Q: The target is glutaredoxin, with this sequence: MFRIYGKEGCGSCQKLIMVMELLGKEYDYLILGDDFTEDEFEEKFPNKTLLPQVEYDGKYIGNGNETVQYLKEHRIF

The starting binder is a nanobody, numbered sequentially rather than by an antibody scheme: QVQLQESGGGLVQPGGSLRLSCAASGTITSNHGMGWYRQAPGKERELVASIYGSGSTKYAESVEGRFTISRDNVKNTLYLQMNSLKPEDTAMYYCRDRVYYSWGQGTQVTVSS

Backbone model:
Amino acid sequence: MFRIYGKEGCGSCQKLIMVMELLGKEYDYLILGDDFTEDEFEEKFPNKTLLPQVEYDGKYIGNGNETVQYLKEHRIF
Amino acid sequence: QVQLQESGGGLVQPGGSLRLSCAASGTITSNHGMGWYRQAPGKERELVASIYGSGSTKYAESVEGRFTISRDNVKNTLYLQMNSLKPEDTAMYYCRDRVYYSWGQGTQVTVSS
Repeated sequence: MFRIYGKEGCGSCQKLIMVMELLGKEYDYLILGDDFTEDEFEEKFPNKTLLPQVEYDGKYIGNGNETVQYLKEHRIF
Repeated sequence: QVQLQESGGGLVQPGGSLRLSCAASGTITSNHGMGWYRQAPGKERELVASIYGSGSTKYAESVEGRFTISRDNVKNTLYLQMNSLKPEDTAMYYCRDRVYYSWGQGTQVTVSS
């Protein structure tokens, strides 16, 4: 299960979501403020300042661009 | 694009129940996170309940155990079952699409003795 950590107004977040929808991938989209705090984000993703940040089954995948690359490498794309 | 229309609000006595509905039109998949928000007079809009693509749910502490969010992906409809209502639950209730950030027009819930 993909978990996508983003925020409202995040263009890279929207681009990733569009890619996930096109590939028919299941995901949970979490929004800063609504679903997690800045402190929770820093604890989970130390020294990461970009959005989105993505996990798959609890394992860190990367930011939006890195996640697209991950999908390509696993022949999902 | 997603368009949202809430319904099911009304006047209810404390301890009563209401079920809100949010009809979604446009492209909605099971992956779309949806949420219910509320705004009481003079207060900021707050998240009440969320449902995610996985079907996992999250609730504001003030409503946990009393409210249940659910959805019917066949009907493209989001629900909020509100039980044990209190005067503090009085607010305009909005559904929201969490992918495109669209809002509905809202439905008023008034809990008054």

A: Every structure and outcome here is a computed prediction, not an experimental measurement.

Q: Does Y to R at binder position 101, in CDR3, leave affinity intact?

A: Predicted affinity actually increases, and this candidate becomes the running best. The tyrosine hydrogen-bonds to target Q14, Y29 and the K7 backbone. Arginine gives up those bonds but still lies against target E8 and I31, and forms salt bridges with E8 and D34. Binder R98 loses its own bridge to target D34. A positive charge seems to suit this acidic patch.

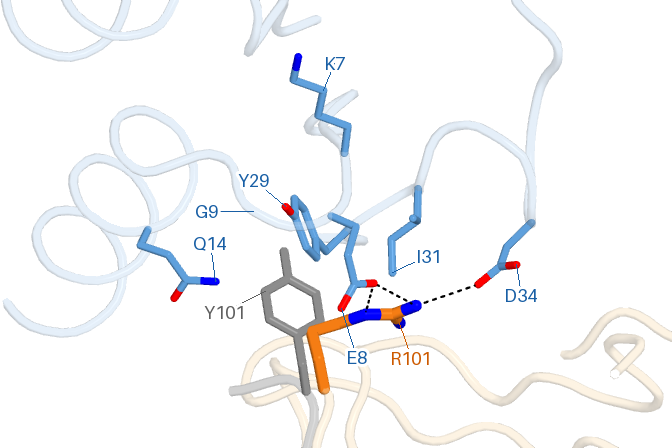
Y to R at position 101, with the old side chain gray, the new one orange, and target residues including E8, Q14 and D34 blue. Throughout, dashed lines are the polar contacts of just the one model drawn; the text follows the consensus of the predictions, so the two can differ.

Q: Does the variant with R to K at position 98, also in CDR3, hold the target more tightly?

A: In the model, yes, and the edit is kept. Lysine retains the salt bridge to target D35 while dropping arginine's contacts with I31 and the Y29 backbone. Binder S50 gains a hydrogen bond to target D35, so the slimmer side chain may let its neighbors settle around that aspartate.

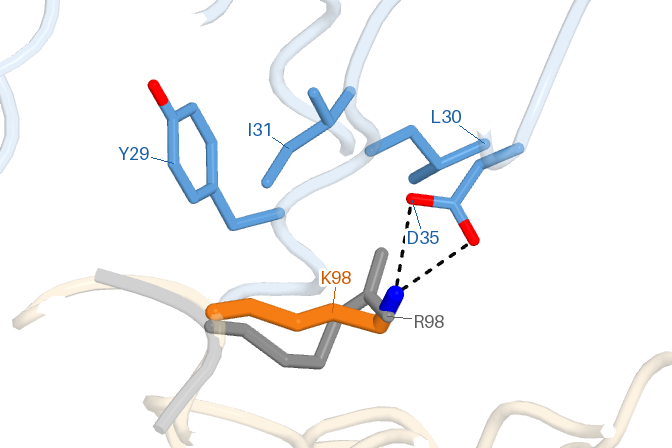
R to K at position 98, beside target Y29, I31 and D35.

Q: After Y to D at position 52 and S to K at position 56, both in CDR2, does the binder attach better?

A: No, it is predicted to attach far less well, with no reliable placement on the target. Binder Y52 had rested against target D28 and D35, while binder S56 only grazed D28. An aspartate between two acids would plausibly be repelled, though the edits are not separated here.

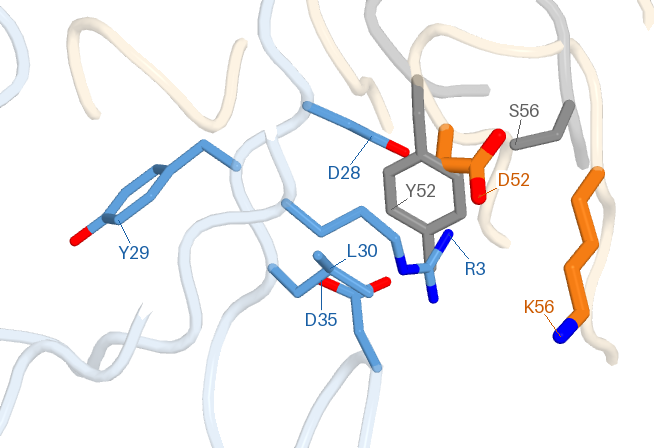
Y to D at position 52 and S to K at position 56, with target D28 and D35.

Q: Is the binder improved by G to T at position 33, in CDR1?

A: It appears not; predicted binding is about the same, so the running best keeps glycine. Threonine adds a hydrogen bond to the backbone of target Y29, where glycine has no steady contact. However, CDR3 loses packing against target I17 and I31, which may cancel the gain.

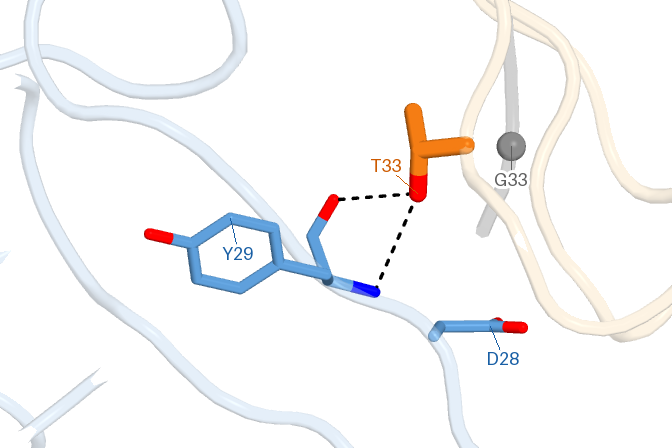
G to T at position 33, near target D28 and Y29.

Q: Do T to H at position 29, in CDR1, and S to E at position 50, in CDR2, leave affinity intact?

A: No, predicted affinity drops sharply. Histidine makes fuller contact with target E21 than threonine does, but glutamate replaces serine's hydrogen bond to target D35 with a negative charge close to that acid. Repulsion is the likely culprit, although neither edit appears alone.

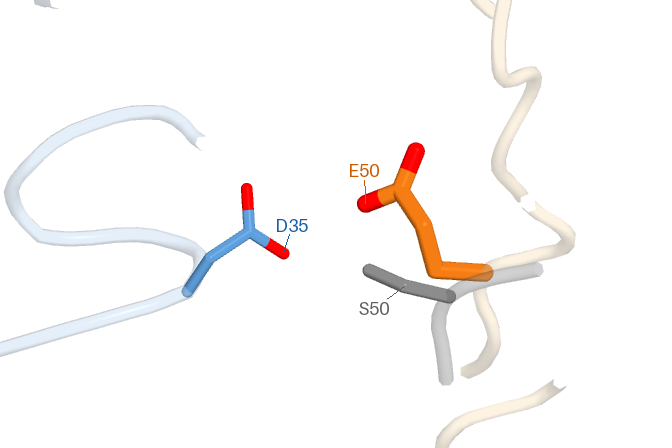
S to E at position 50, next to target D35.

Q: Does G to A at position 53, in CDR2, tighten the binder's hold?

A: Seemingly not; the modelled grip stays similar, and the edit is set aside. Both residues hydrogen-bond to target D28 through their backbone, and the added methyl group makes no new contact.

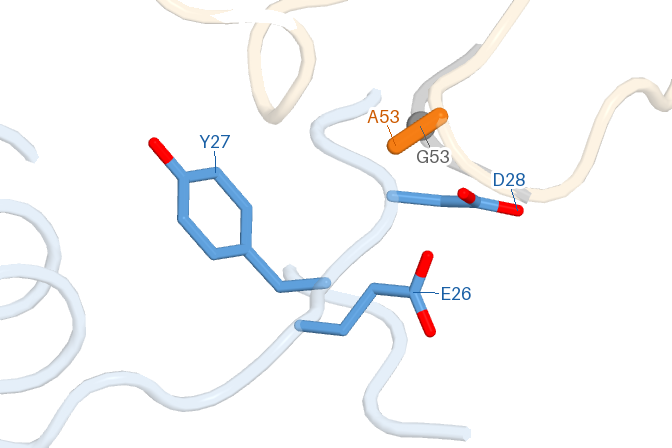
G to A at position 53, alongside target E26, Y27 and D28.

Q: Can you say whether the binder attaches better after T to L at position 29?

A: It is expected to attach about as before, so the running best stands. Threonine only brushes target E21, and leucine finds no lasting partner. Binder N31 loses a hydrogen bond to the backbone of target K25, apparently at little cost.

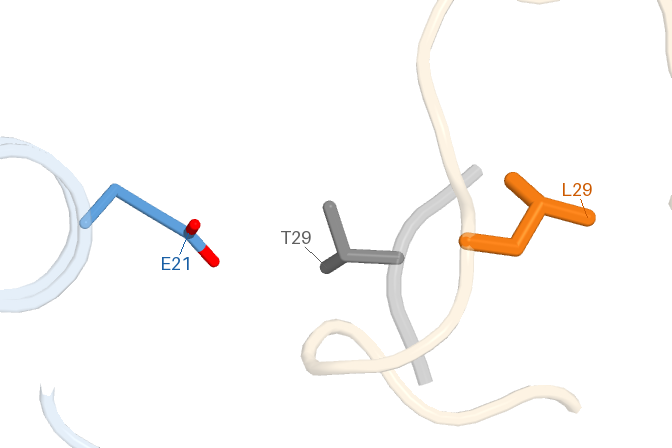
T to L at position 29, with target E21.

Q: Is the binder improved by S to R at position 56 with K to F at position 98?

A: It appears not; predicted binding is far worse, and no convincing bound arrangement emerges. Phenylalanine cannot replace lysine's salt bridge to target D35. That may be the cause, but a bulky arginine near target D28 could also contribute.

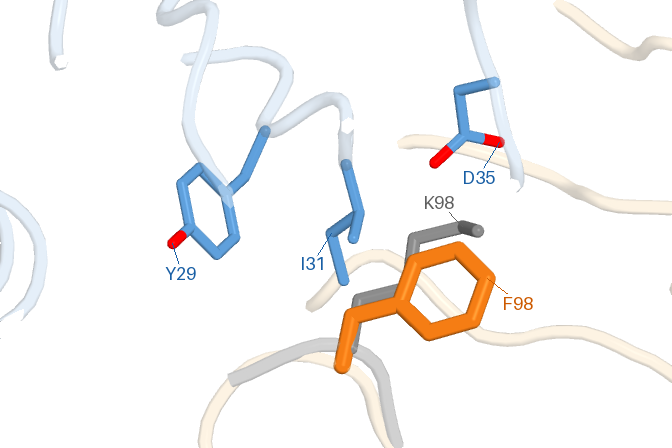
K to F at position 98, laid onto the earlier design's pose, with target Y29, I31 and D35.

Q: Does affinity survive S to L at position 54, in CDR2?

A: No, computed affinity falls steeply, and the binder's placement becomes uncertain. Serine sits against target M1 and hydrogen-bonds to target D28 through both backbone and side chain. Leucine lacks the hydroxyl and may be too large for the spot.

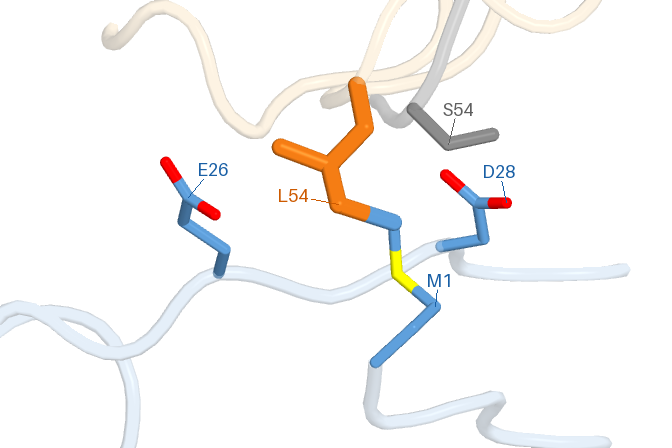
S to L at position 54, near target M1, E26 and D28.

Q: Does the candidate with S to R at position 54 and S to E at position 56 hold on more tightly?

A: Seemingly not; its modelled grip loosens greatly. Arginine still touches target M1 and reaches E26 for a salt bridge, but both of serine's hydrogen bonds to target D28 disappear. The glutamate makes no stable contact. The new bridge looks like poor compensation, though adding an acid near this acidic surface may hurt too.

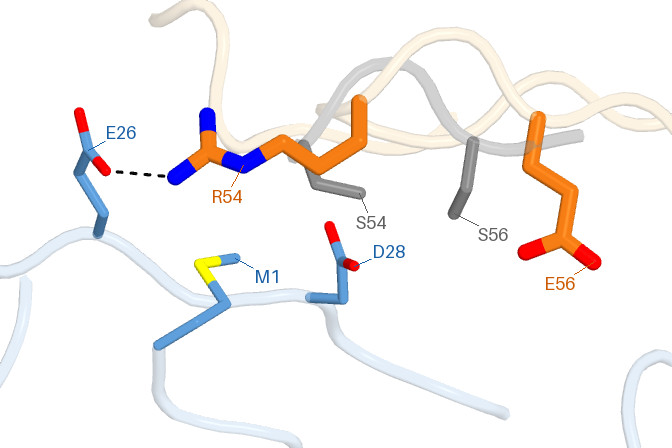
S to R at position 54 and S to E at position 56, with target M1, E26 and D28.

Q: After Y to I at position 52, does the binder attach better than before?

A: No, predicted attachment is much weaker, and the model cannot place the binder with confidence. Isoleucine offers neither the flat ring that lies against target D28 and D35 nor a hydroxyl to bond with D35. Hydrophobic bulk alone seems insufficient.

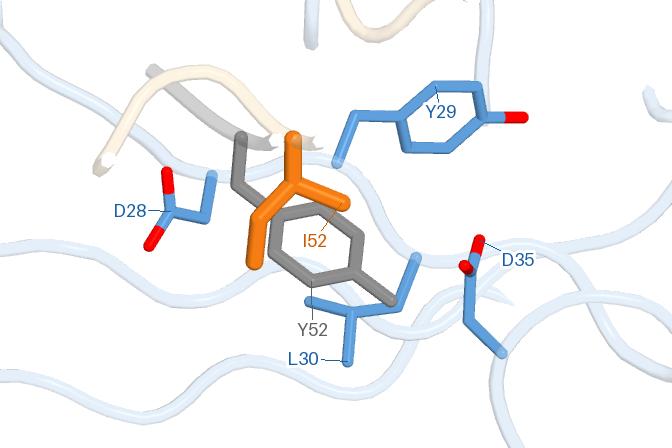
Y to I at position 52, among target D28, L30 and D35.

Q: Is the binder improved by T to I at position 29 together with G to A at position 53?

A: It appears so in the prediction, and both edits enter the running best. Isoleucine has no steady target contact, and alanine keeps the backbone bond to target D28. Elsewhere, binder H32 gains a hydrogen bond to target E21 and binder K58 settles against target D35, while binder N31 and V99 lose contacts. Alanine alone changed little, so isoleucine or the pairing may matter, but the contacts give no clear explanation.

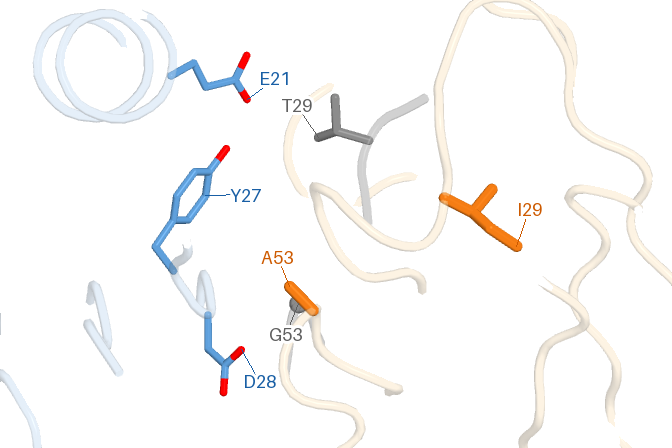
T to I at position 29 and G to A at position 53, with target E21, Y27 and D28.

Q: Does Y to H at position 52 leave affinity intact?

A: No, predicted affinity drops a long way. Histidine preserves the contacts with target D28 and D35, including the hydrogen bond, but misses target L30, which tyrosine now touches. Binder S50, S54 and R101 each lose a contact too. The larger ring may help support the surrounding interface.

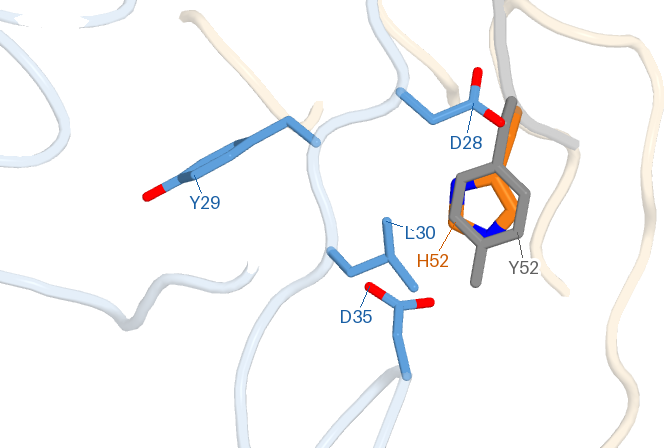
Y to H at position 52, beside target D28, L30 and D35.

Q: Does the variant with H to N at position 32, in CDR1, grip more tightly?

A: Seemingly not; its computed grip is far looser. Histidine hydrogen-bonds to target E21, whereas the shorter asparagine only skims E21 and Y27. Binder R101 also loses contact with target I31 and D34, although binder R96 picks up a bridge to D34. Histidine's reach probably matters.

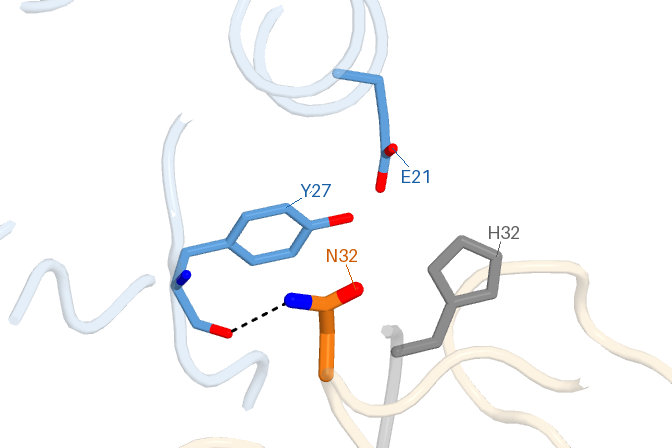
H to N at position 32, near target E21 and Y27.

Q: Can you say whether S to Q at position 54 makes the binder attach better?

A: It is predicted to attach far less well. Glutamine still hydrogen-bonds to target D28, but the backbone bond and the contact with target M1 are gone, as is the bond from binder H32 to target E21. Polarity is apparently not enough; the longer side chain may displace the loop.

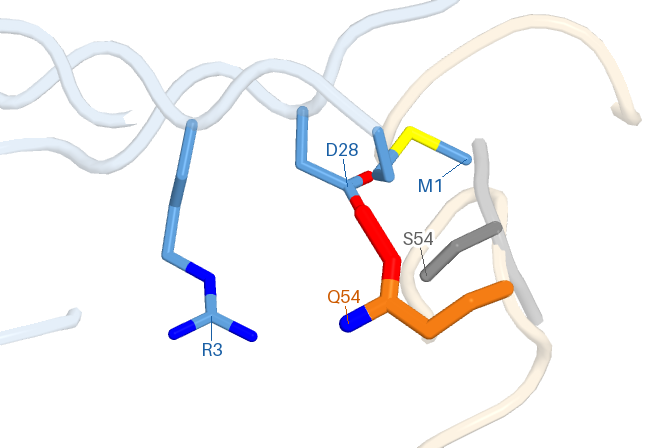
S to Q at position 54, with target M1, R3 and D28.

Q: Is the binder improved by S to Y at position 54 and K to N at position 58, both in CDR2?

A: It appears not; modelled binding worsens severely, leaving no trustworthy complex to inspect. Tyrosine probably crowds serine's place by target M1 and D28, while asparagine removes a positive charge near target D35. Either edit could contribute.

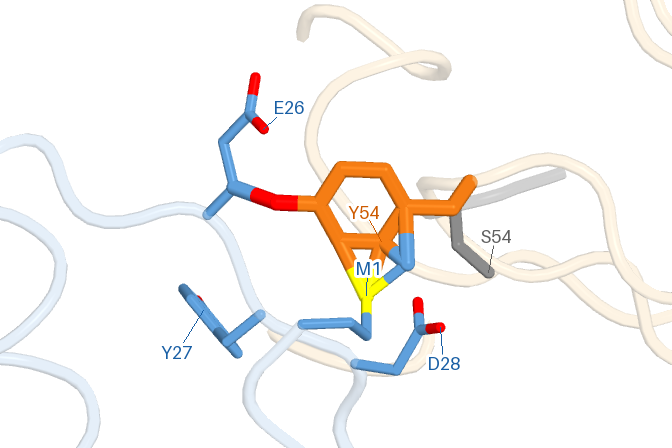
S to Y at position 54, near target M1, E26, Y27 and D28.

Q: On the current running best, does G to T at position 33 leave affinity intact?

A: Predicted affinity actually rises, and the edit is carried forward. Threonine again bonds to the backbone of target Y29, but now also nestles against that residue. This seems to outweigh lost contacts, including the bridge from binder R101 to target E8. The same edit made little difference before binder I29 and A53 arrived, so its value appears to depend on context.

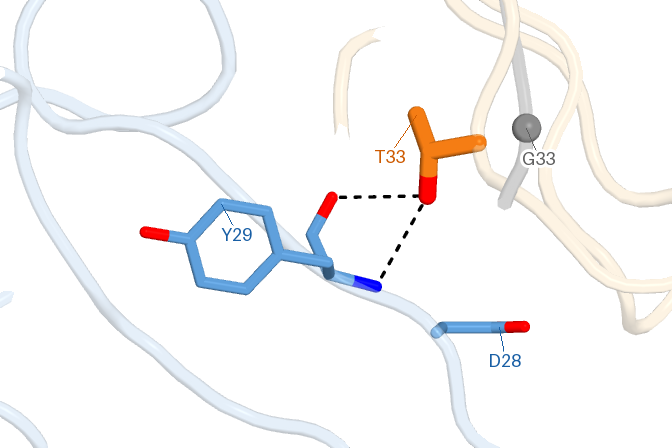
G to T at position 33, beside target D28 and Y29.

Q: Does the candidate with S to P at position 54 hold on more tightly?

A: Seemingly not; its predicted hold is far weaker, with no dependable binding geometry. Proline has neither a backbone NH nor a hydroxyl to donate to target D28, and its ring may also distort the loop.

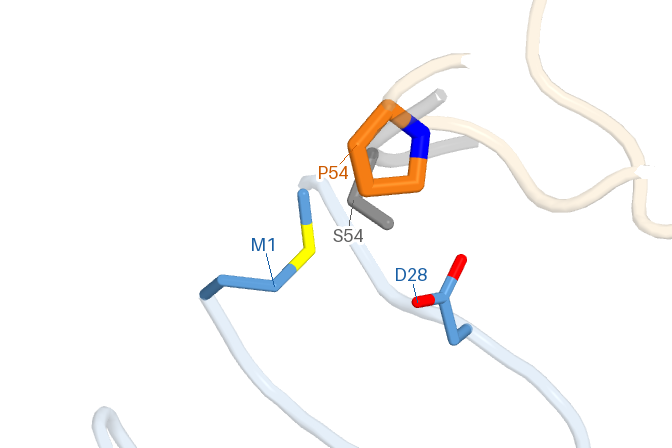
S to P at position 54, with target M1 and D28.

Q: Which design is best overall?

A: The one combining Y to R at position 101, R to K at position 98, T to I at position 29, G to A at position 53 and G to T at position 33. It is predicted to bind far better than the start, with a confidently modelled interface.

Its sequence is: QVQLQESGGGLVQPGGSLRLSCAASGTIISNHTMGWYRQAPGKERELVASIYASGSTKYAESVEGRFTISRDNVKNTLYLQMNSLKPEDTAMYYCRDKVYRSWGQGTQVTVSS

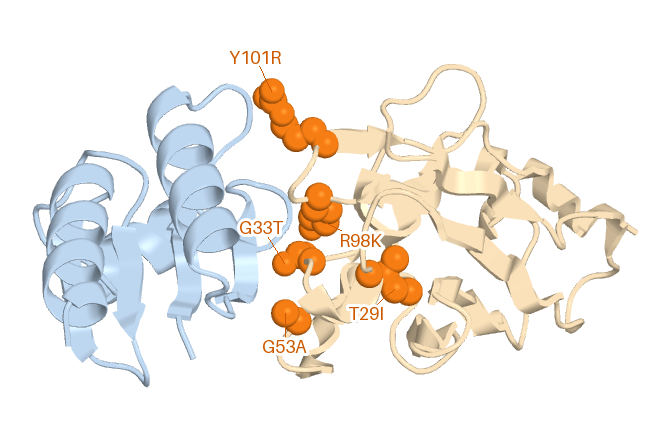
The final complex, with the target pale blue, the binder pale orange and the side chains that differ from the start as orange spheres.

Q: What does this target want from a binder?

A: The predictions favor hydrogen-bond donors and well-placed positive charges facing its acidic residues. In CDR2, they favor a small serine at position 54, bonding twice to target D28, and a tyrosine at 52 spanning target D28, L30 and D35. Binder S50 and K98 also engage target D35, binder Y37 and L47 meet D34, and binder R96 pairs with E8. Arginine is preferred to tyrosine at 101, although in the final model it only rests against target Q14.

In CDR1, histidine at 32 reaches target E21, and threonine at 33 helps at target Y29 once binder I29 and A53 are present. Binder V99 adds nonpolar packing against target I17, Y27 and Y29.

The predictions disfavor larger residues or proline at 54, smaller substitutes for tyrosine at 52 and asparagine at 32. With less certainty, since those edits come in pairs, they also argue against acids near target D35 and against losing the charge at position 98.